# Side-chain swaps in a nanobody designed against a Larkinella HPt domain-containing protein

The target was an HPt domain-containing protein from Larkinella.

Target sequence: MEHPADNGIDFLDRERLVRLYEDDTEMLISAIETFLDEVVISFSELENLTGSQNWEGLSELTHQLRPWLGMVGLTSLETRLWEIEMLARENPNAEILMISCTDFNRNLSKMTPILQLELKELTK

Starting nanobody, numbered sequentially along the chain: QLQLVESGGGLVQAGGSMRLSCAASGSISYARIGWHRQAPGKQRELVAAIYFEDTDYDDSVKGRFTISRDNTKNTVYLQMNSLKVEDTAVYYCARTFYAKKDLIYWGQGTQVTVSS

Co-folded model of the target and the binder:
Amino acid sequence: MEHPADNGIDFLDRERLVRLYEDDTEMLISAIETFLDEVVISFSELENLTGSQNWEGLSELTHQLRPWLGMVGLTSLETRLWEIEMLARENPNAEILMISCTDFNRNLSKMTPILQLELKELTK
Amino acid sequence: QLQLVESGGGLVQAGGSMRLSCAASGSISYARIGWHRQAPGKQRELVAAIYFEDTDYDDSVKGRFTISRDNTKNTVYLQMNSLKVEDTAVYYCARTFYAKKDLIYWGQGTQVTVSS
Repeated sequence: MEHPADNGIDFLDRERLVRLYEDDTEMLISAIETFLDEVVISFSELENLTGSQNWEGLSELTHQLRPWLGMVGLTSLETRLWEIEMLARENPNAEILMISCTDFNRNLSKMTPILQLELKELTK
Repeated sequence: QLQLVESGGGLVQAGGSMRLSCAASGSISYARIGWHRQAPGKQRELVAAIYFEDTDYDDSVKGRFTISRDNTKNTVYLQMNSLKVEDTAVYYCARTFYAKKDLIYWGQGTQVTVSS
């Protein structure tokens, strides 16, 4: 899993997208459309599960959602979600996990317009 | 699943104007949204569509109908001017996809009746 030293989370992992899809542009478009329409909304549940201290639910949801981040090239966020999953499973702390989930969702919301722009470019 | 709710239909005289609204339950800034219509005994047909900055119109409505979008309200509009009796139909809002061409999310429809 790549973790750029200073880039943070404000770009798509284009090398990963090339490896995953090669020249199958319609498969990439389908992945982005599905992510924006069906998957993004599920991340709002991270804060609900954390607020109710449902650590098993949080661990399960993060596990289920993590591959979707990879499939649309959100590699830094994928790593952060894995860290949330590990903490929820091994050493849960409500305050730390709420900060982590809130920060995760804030960063995801900044990436949504970037995915929308990619979709626009791919469907031009 | 995105929910779409149409409003603004009703009775109007030929030559008149009417604006339809399609309110979405979530973001539509990246979505292809279209207006379709179905007259009695006819098949549903595309009238207008919007996708990012691009608009597309059926030839029968070009110059009379305008589709637009307000992303802050998650709403798509169809401004219908110079209405004709043949525009009478149930108008449906639809969410369609570029890659998943067979998948369409439909609203419930709003009746437009143009009287002579």

All structures and binding effects here were computed, and none was tested experimentally.

## 1. Position 52

The predicted effect of asparagine in place of the binder's Phe52 was much weaker binding than with the starting design, the first template. This CDR2 ring had rested against target Lys120, whereas the mutant could not be placed reliably on the target. A small polar amide was probably a poor substitute along the lysine's hydrocarbon stem. The swap was dropped.

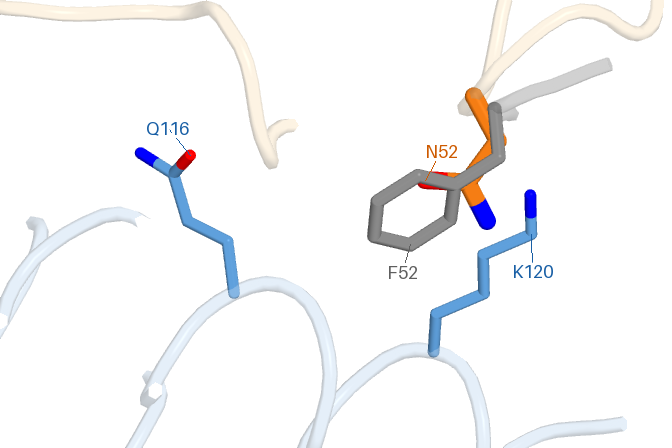
Asparagine in place of Phe52 near target Gln116 and Lys120, with the old side chain gray, the new one orange and target residues blue. In every panel, a dashed line is a polar contact in that particular model; a bond that most other predictions lack is treated as absent in the text.

## 2. Positions 100 and 103

For asparagine in place of Lys100 and lysine in place of Leu103, both in CDR3, the predicted effect on binding was favorable. Lys100 had hydrogen-bonded to target Thr34. Asn100 instead settled against target Ser30 and formed a web of side-chain and backbone hydrogen bonds with Ser30 and Glu33. Leu103 had lacked a steady partner, while Lys103 made salt bridges to target Asp37 and Glu38.

Binder Tyr105 also gained packing and a hydrogen bond with Asp37, as binder Tyr30 lost its bond to that residue. Both the polar network and the charge pairing plausibly helped, though this mutant could not separate them. It became the template.

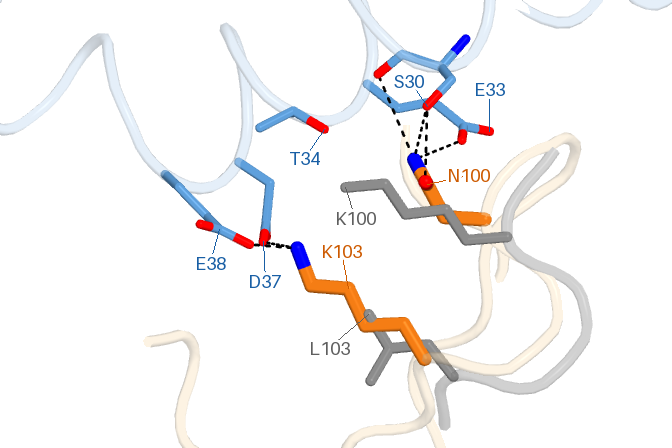
Asparagine in place of Lys100 and lysine in place of Leu103, with target Ser30, Glu33, Thr34, Asp37 and Glu38.

## 3. Positions 53 and 99

The takeaway for aspartate in place of Glu53 and serine in place of Ala99 was that predicted binding deteriorated. The shorter CDR2 acid kept its salt bridge to target Lys120. In CDR3, Ser99 added a hydrogen bond to target Glu33 but gave up alanine's contact with target Ile29, and binder Asn100 let go of target Ser30. Those losses may have outweighed the new bond. Neither swap was kept.

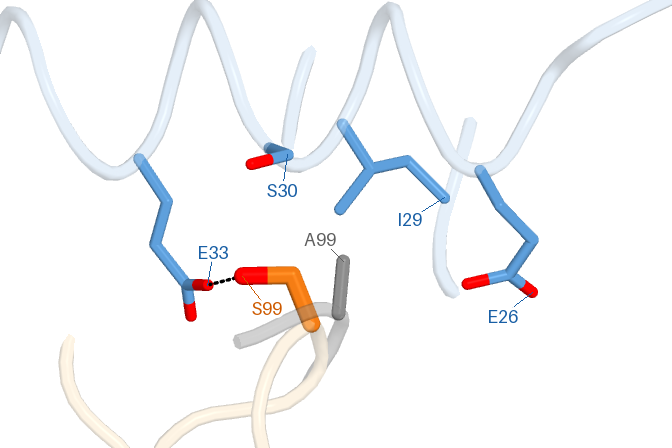
Serine in place of Ala99, with target Glu26, Ile29, Ser30 and Glu33.

## 4. Positions 95 and 99

The mutant with asparagine in place of Arg95 and arginine in place of Ala99 was expected to bind far less avidly than the template. Arg95 in CDR3 had paired with target Asp37 in the starting design but had no steady contact in the template, and Asn95 only grazed target Met27. Arg99 left target Ile29 and reached Thr34, Asp37 and Glu38, with the nanobody sitting in a different orientation. Its new salt bridges apparently did not make up for the old fit, and the template stood.

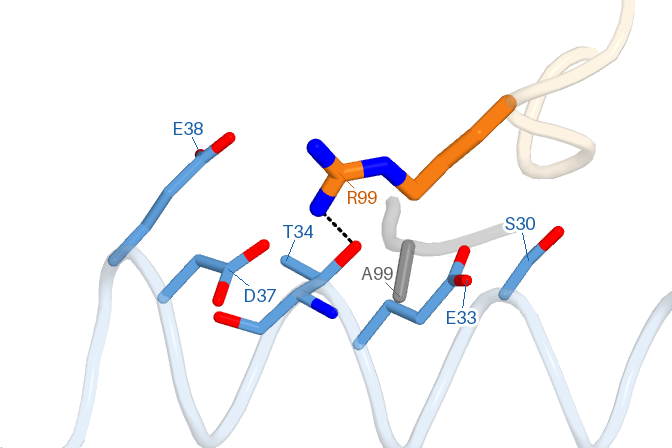
Arginine in place of Ala99 near target Ser30, Glu33, Thr34, Asp37 and Glu38, with the old binder laid onto the new pose.

## 5. Position 97

Histidine in place of Phe97 was predicted to make binding much weaker. The CDR3 phenyl ring had lain across target Glu33 and Asp37, and no dependable binding arrangement emerged without it. Even acidic side chains offer methylene groups for packing, which the smaller, more polar histidine may have covered poorly. Phe97 stayed.

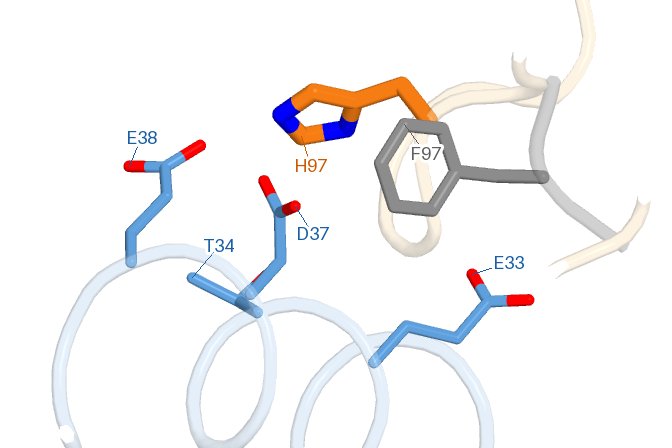
Histidine in place of Phe97, laid onto the template's pose near target Glu33, Thr34, Asp37 and Glu38.

## 6. Positions 97 and 100

For arginine in place of Phe97 and lysine in place of Asn100, the computed effect on binding was unfavorable. Arg97 kept the packing, hydrogen-bonded to target Thr34 and formed salt bridges with target Asp37 and Glu38. Binder Tyr30 and Arg95 gained polar contacts too.

However, Lys100 merely leaned on target Ser30, without asparagine's hydrogen bonds. Binder Lys103 lost its bridge to Asp37, and binder Tyr105 moved its hydrogen bond from Asp37 to Glu38. Arg97 may have competed for acids that already had partners. Both swaps were discarded.

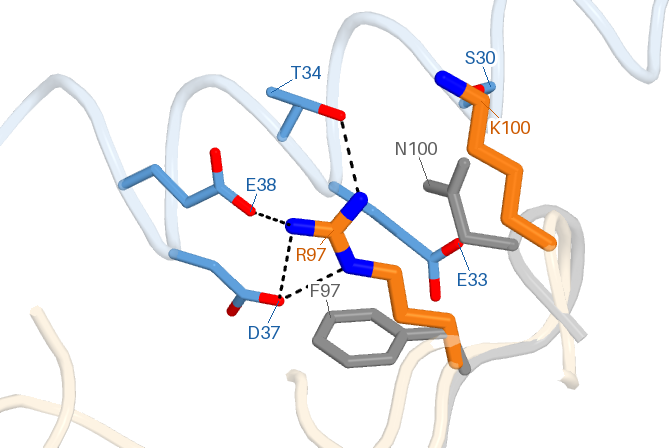
Arginine in place of Phe97 and lysine in place of Asn100, with target Ser30, Glu33, Thr34, Asp37 and Glu38.

## 7. Positions 51 and 100

With leucine in place of Tyr51 and tyrosine in place of Asn100, the takeaway was that modeled binding deteriorated sharply. Tyr51 in CDR2 had packed against and hydrogen-bonded to target Thr123, while Asn100 had held target Ser30 and Glu33. Disturbing both sites may have been too much, but the mutant's placement was too uncertain to say which mattered more. The template was unchanged.

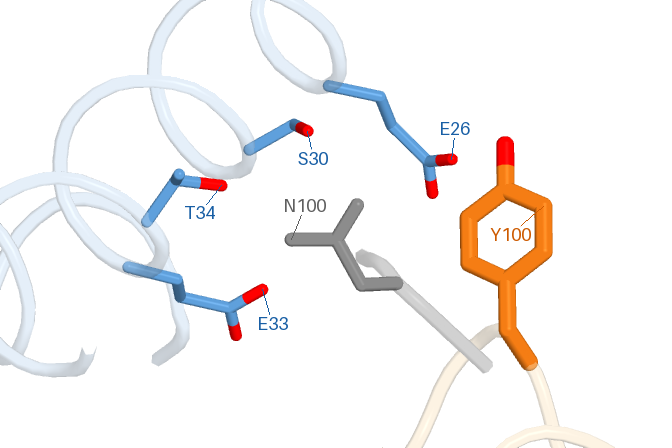
Tyrosine in place of Asn100, laid onto the template's pose near target Glu26, Ser30, Glu33 and Thr34.

## 8. Positions 51 and 101

The mutant carrying serine in place of Tyr51 and isoleucine in place of Lys101 was predicted to bind much less avidly than the template. It gave no trustworthy complex. Since Lys101 had no lasting target contact, the simpler suspect was the loss of tyrosine's reach to target Thr123, although isoleucine could also have disturbed CDR3. Neither swap went forward.

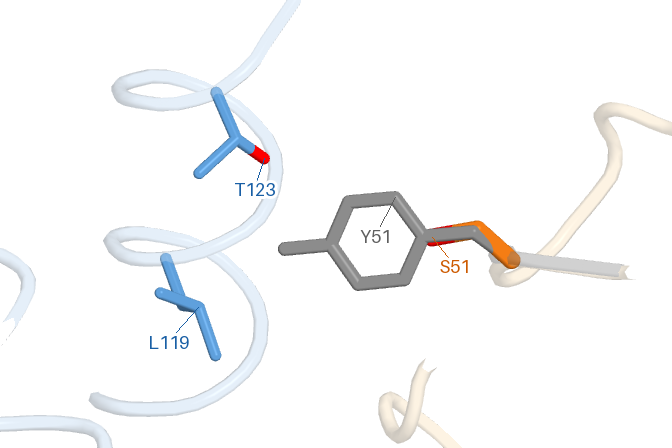
Serine in place of Tyr51, laid onto the template's pose near target Leu119 and Thr123.

## 9. Position 103

The expected effect of tyrosine in place of Lys103 was far weaker binding. The salt bridges to target Asp37 and Glu38 vanished, and the neutral ring found no steady partner. Binder Asn100 also lost part of its hold on target Ser30 and Glu33. This single swap suggested that the positive charge both matched the acidic patch and steadied the loop. Lys103 was retained.

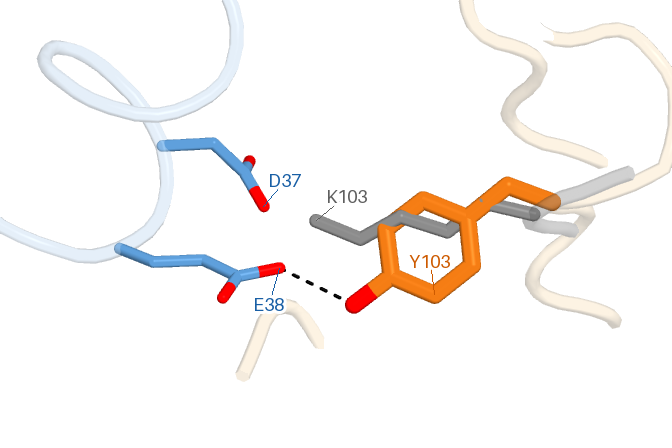
Tyrosine in place of Lys103, with target Asp37 and Glu38.

## 10. Positions 30 and 97

Phenylalanine in place of Tyr30, together with arginine in place of Phe97, had a strongly unfavorable predicted effect on binding. In CDR1, Phe30 kept tyrosine's packing against target Leu36 and Gln116 and added Asp37 and Leu119. Arg97 again bridged to target Asp37 and Glu38, but binder Asn100 lost part of its network. That loss may have mattered, though the contacts did not fully explain so large a drop. The pair was rejected.

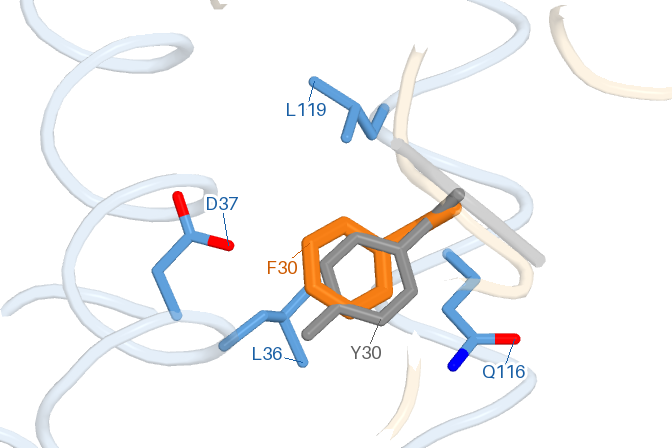
Phenylalanine in place of Tyr30, with target Leu36, Asp37, Gln116 and Leu119.

## 11. Positions 97 and 98

The takeaway for serine in place of Phe97 and leucine in place of Tyr98 was a steep deterioration in computed binding. Ser97 traded ring packing for a hydrogen bond to target Glu33. Leu98 kept the backbone bond to Glu33 but lay against target Glu33 and Leu119 instead of Ile29 and Thr123. The nanobody shifted, costing binder Ala99 its contact with Ile29 and binder Asn100 its bonds to target Ser30. Losing Phe97 was a plausible cause, given mutant 5. The template stood.

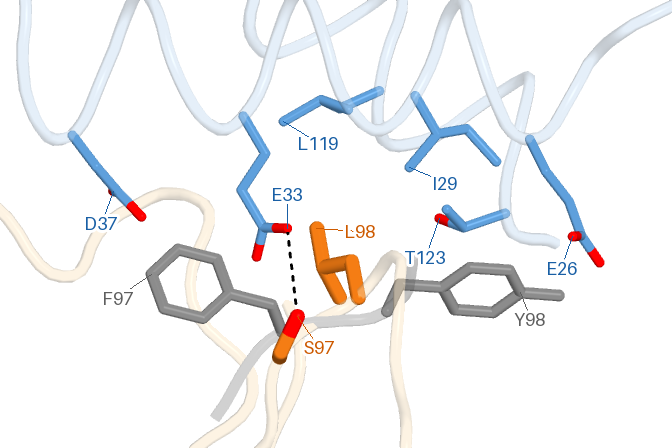
Serine in place of Phe97 and leucine in place of Tyr98, with target Ile29, Glu33, Asp37, Leu119 and Thr123.

## 12. Position 52

With serine in place of Phe52, the mutant was expected to bind far less avidly than the template. Serine hardly reached target Lys120, and binder Ser29 lost its hydrogen bond to target Gln116. As with asparagine earlier, the result pointed to a need for a broad nonpolar surface against that lysine. Phe52 stayed.

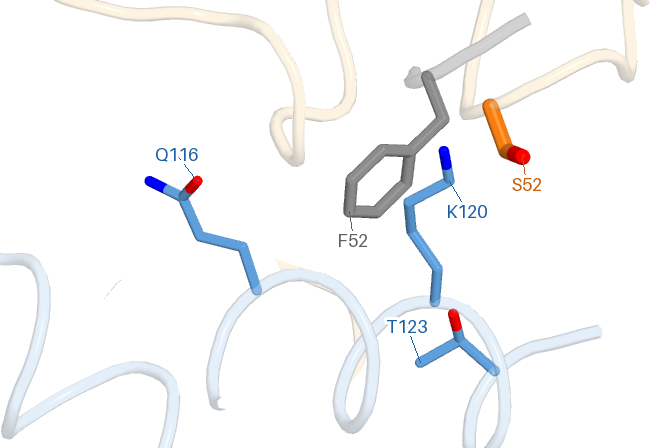
Serine in place of Phe52, with target Gln116, Lys120 and Thr123.

## 13. Position 99

Isoleucine in place of Ala99 was predicted to weaken binding greatly. It touched target Glu26 and Ile29 but lacked alanine's packing against target Ser30 and backbone bond to Glu33. Binder Asn100 also came away from Ser30. The branched side chain probably pushed the loop off the helix, in keeping with the poorer predictions for the mutants carrying serine or arginine here. Alanine was kept.

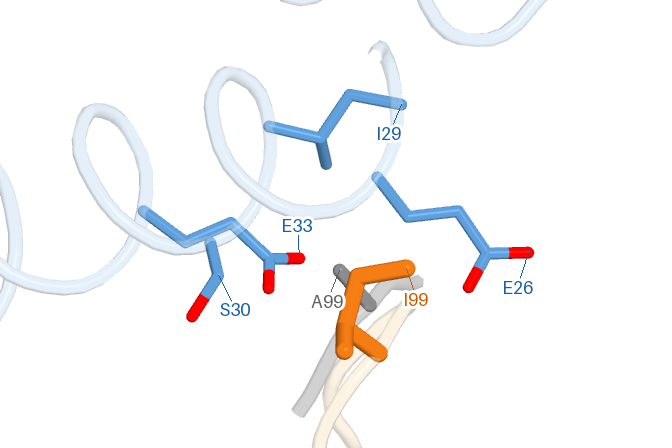
Isoleucine in place of Ala99, with target Glu26, Ile29, Ser30 and Glu33.

## 14. Position 29

For asparagine in place of Ser29, the predicted effect on binding was essentially null. Either polar residue at this CDR1 position hydrogen-bonded to target Gln116, which likely explained the tolerance. Binder Tyr105 lost its packing against target Asp37 at no evident cost. With nothing gained, the template kept serine.

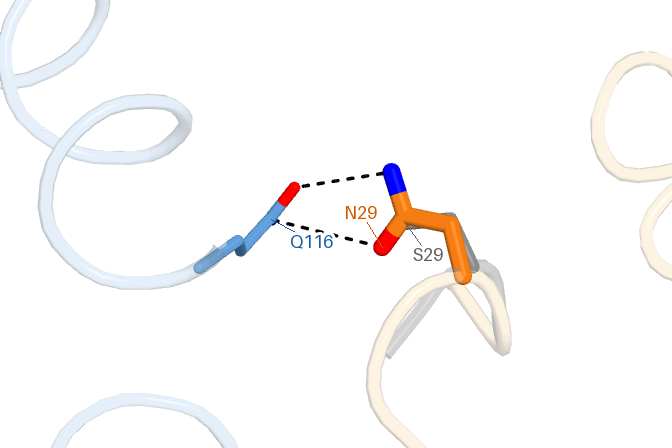
Asparagine in place of Ser29, with target Gln116.

## 15. Positions 51 and 95

For phenylalanine in place of Tyr51 and histidine in place of Arg95, the takeaway was that predicted binding deteriorated badly. No convincing complex emerged. Phenylalanine lacked the hydroxyl that presumably bonded to target Thr123. Arg95, despite having no steady contact, may have supported CDR3 or supplied useful charge near the target's acids. The two effects could not be separated, and both swaps were dropped.

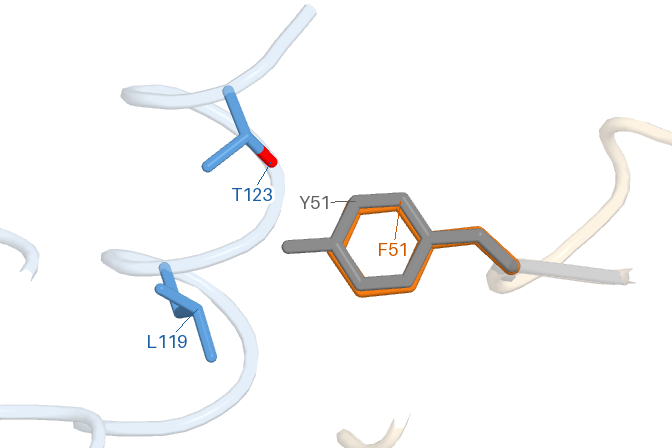
Phenylalanine in place of Tyr51, laid onto the template's pose near target Leu119 and Thr123.

## 16. Position 98

The mutant with lysine in place of Tyr98 was expected to bind more avidly than the template. Lys98 preserved the backbone bond to target Glu33 and the packing against Thr123 but lost the contact with Ile29, and binder Ser29 lost its bond to target Gln116. The contacts did not explain the gain. Longer-range attraction to the acidic helix was a possibility, although no new salt bridge appeared. This mutant became the template.

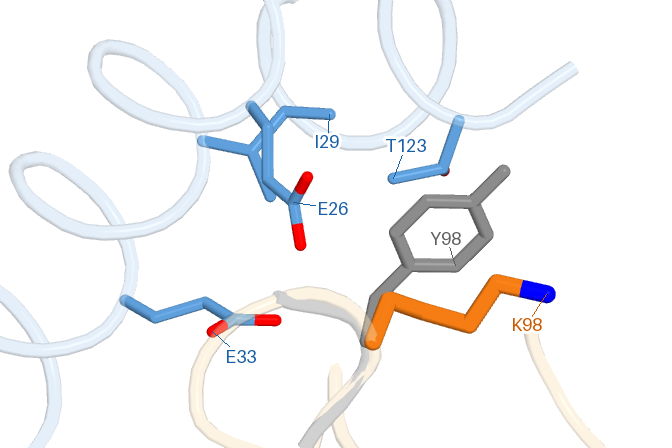
Lysine in place of Tyr98, with target Glu26, Ile29, Glu33 and Thr123.

## The best design and what the target favored

Mutant 16 was the best overall, carrying lysine in place of Tyr98, asparagine in place of Lys100 and lysine in place of Leu103. It was predicted to bind better than the starting nanobody, and its interface was modeled with moderate confidence.

Final sequence: QLQLVESGGGLVQAGGSMRLSCAASGSISYARIGWHRQAPGKQRELVAAIYFEDTDYDDSVKGRFTISRDNTKNTVYLQMNSLKVEDTAVYYCARTFKANKDKIYWGQGTQVTVSS

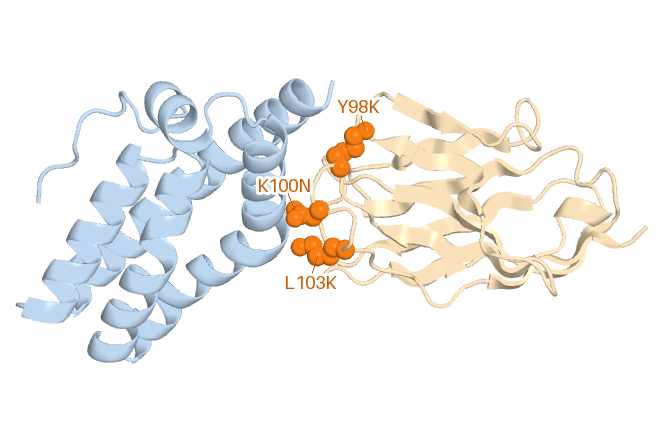
The whole final complex, with the target pale blue, the binder pale orange and side chains that differ from the start as orange spheres.

Along the target's acidic helix, the predictions favored a close-fitting CDR3 with well-placed positive charge. That meant Lys103 facing target Asp37 and Glu38, with Tyr105 alongside, and Phe97 covering target Glu33 and Asp37. It also meant lysine over tyrosine at 98, a small Ala99 against target Ile29 and Ser30, and Asn100 hydrogen-bonding to target Ser30 and Glu33.

In CDR2, they favored Tyr51 at target Thr123 and a large nonpolar Phe52 at target Lys120, which also paired with binder Glu53. In CDR1, Tyr30 covered target Leu36 and Gln116, while position 29 accepted serine or asparagine.

The predictions argued against small polar residues at binder position 52, histidine at 97, bulk at 99 and loss of the charge at 103. Every mutant that replaced Tyr51 or put arginine at 97 or 99 also fared worse, though always with a second swap present. Extra salt bridges or packing did not improve predicted binding when binder residues 99 and 100 lost their close fit to the helix.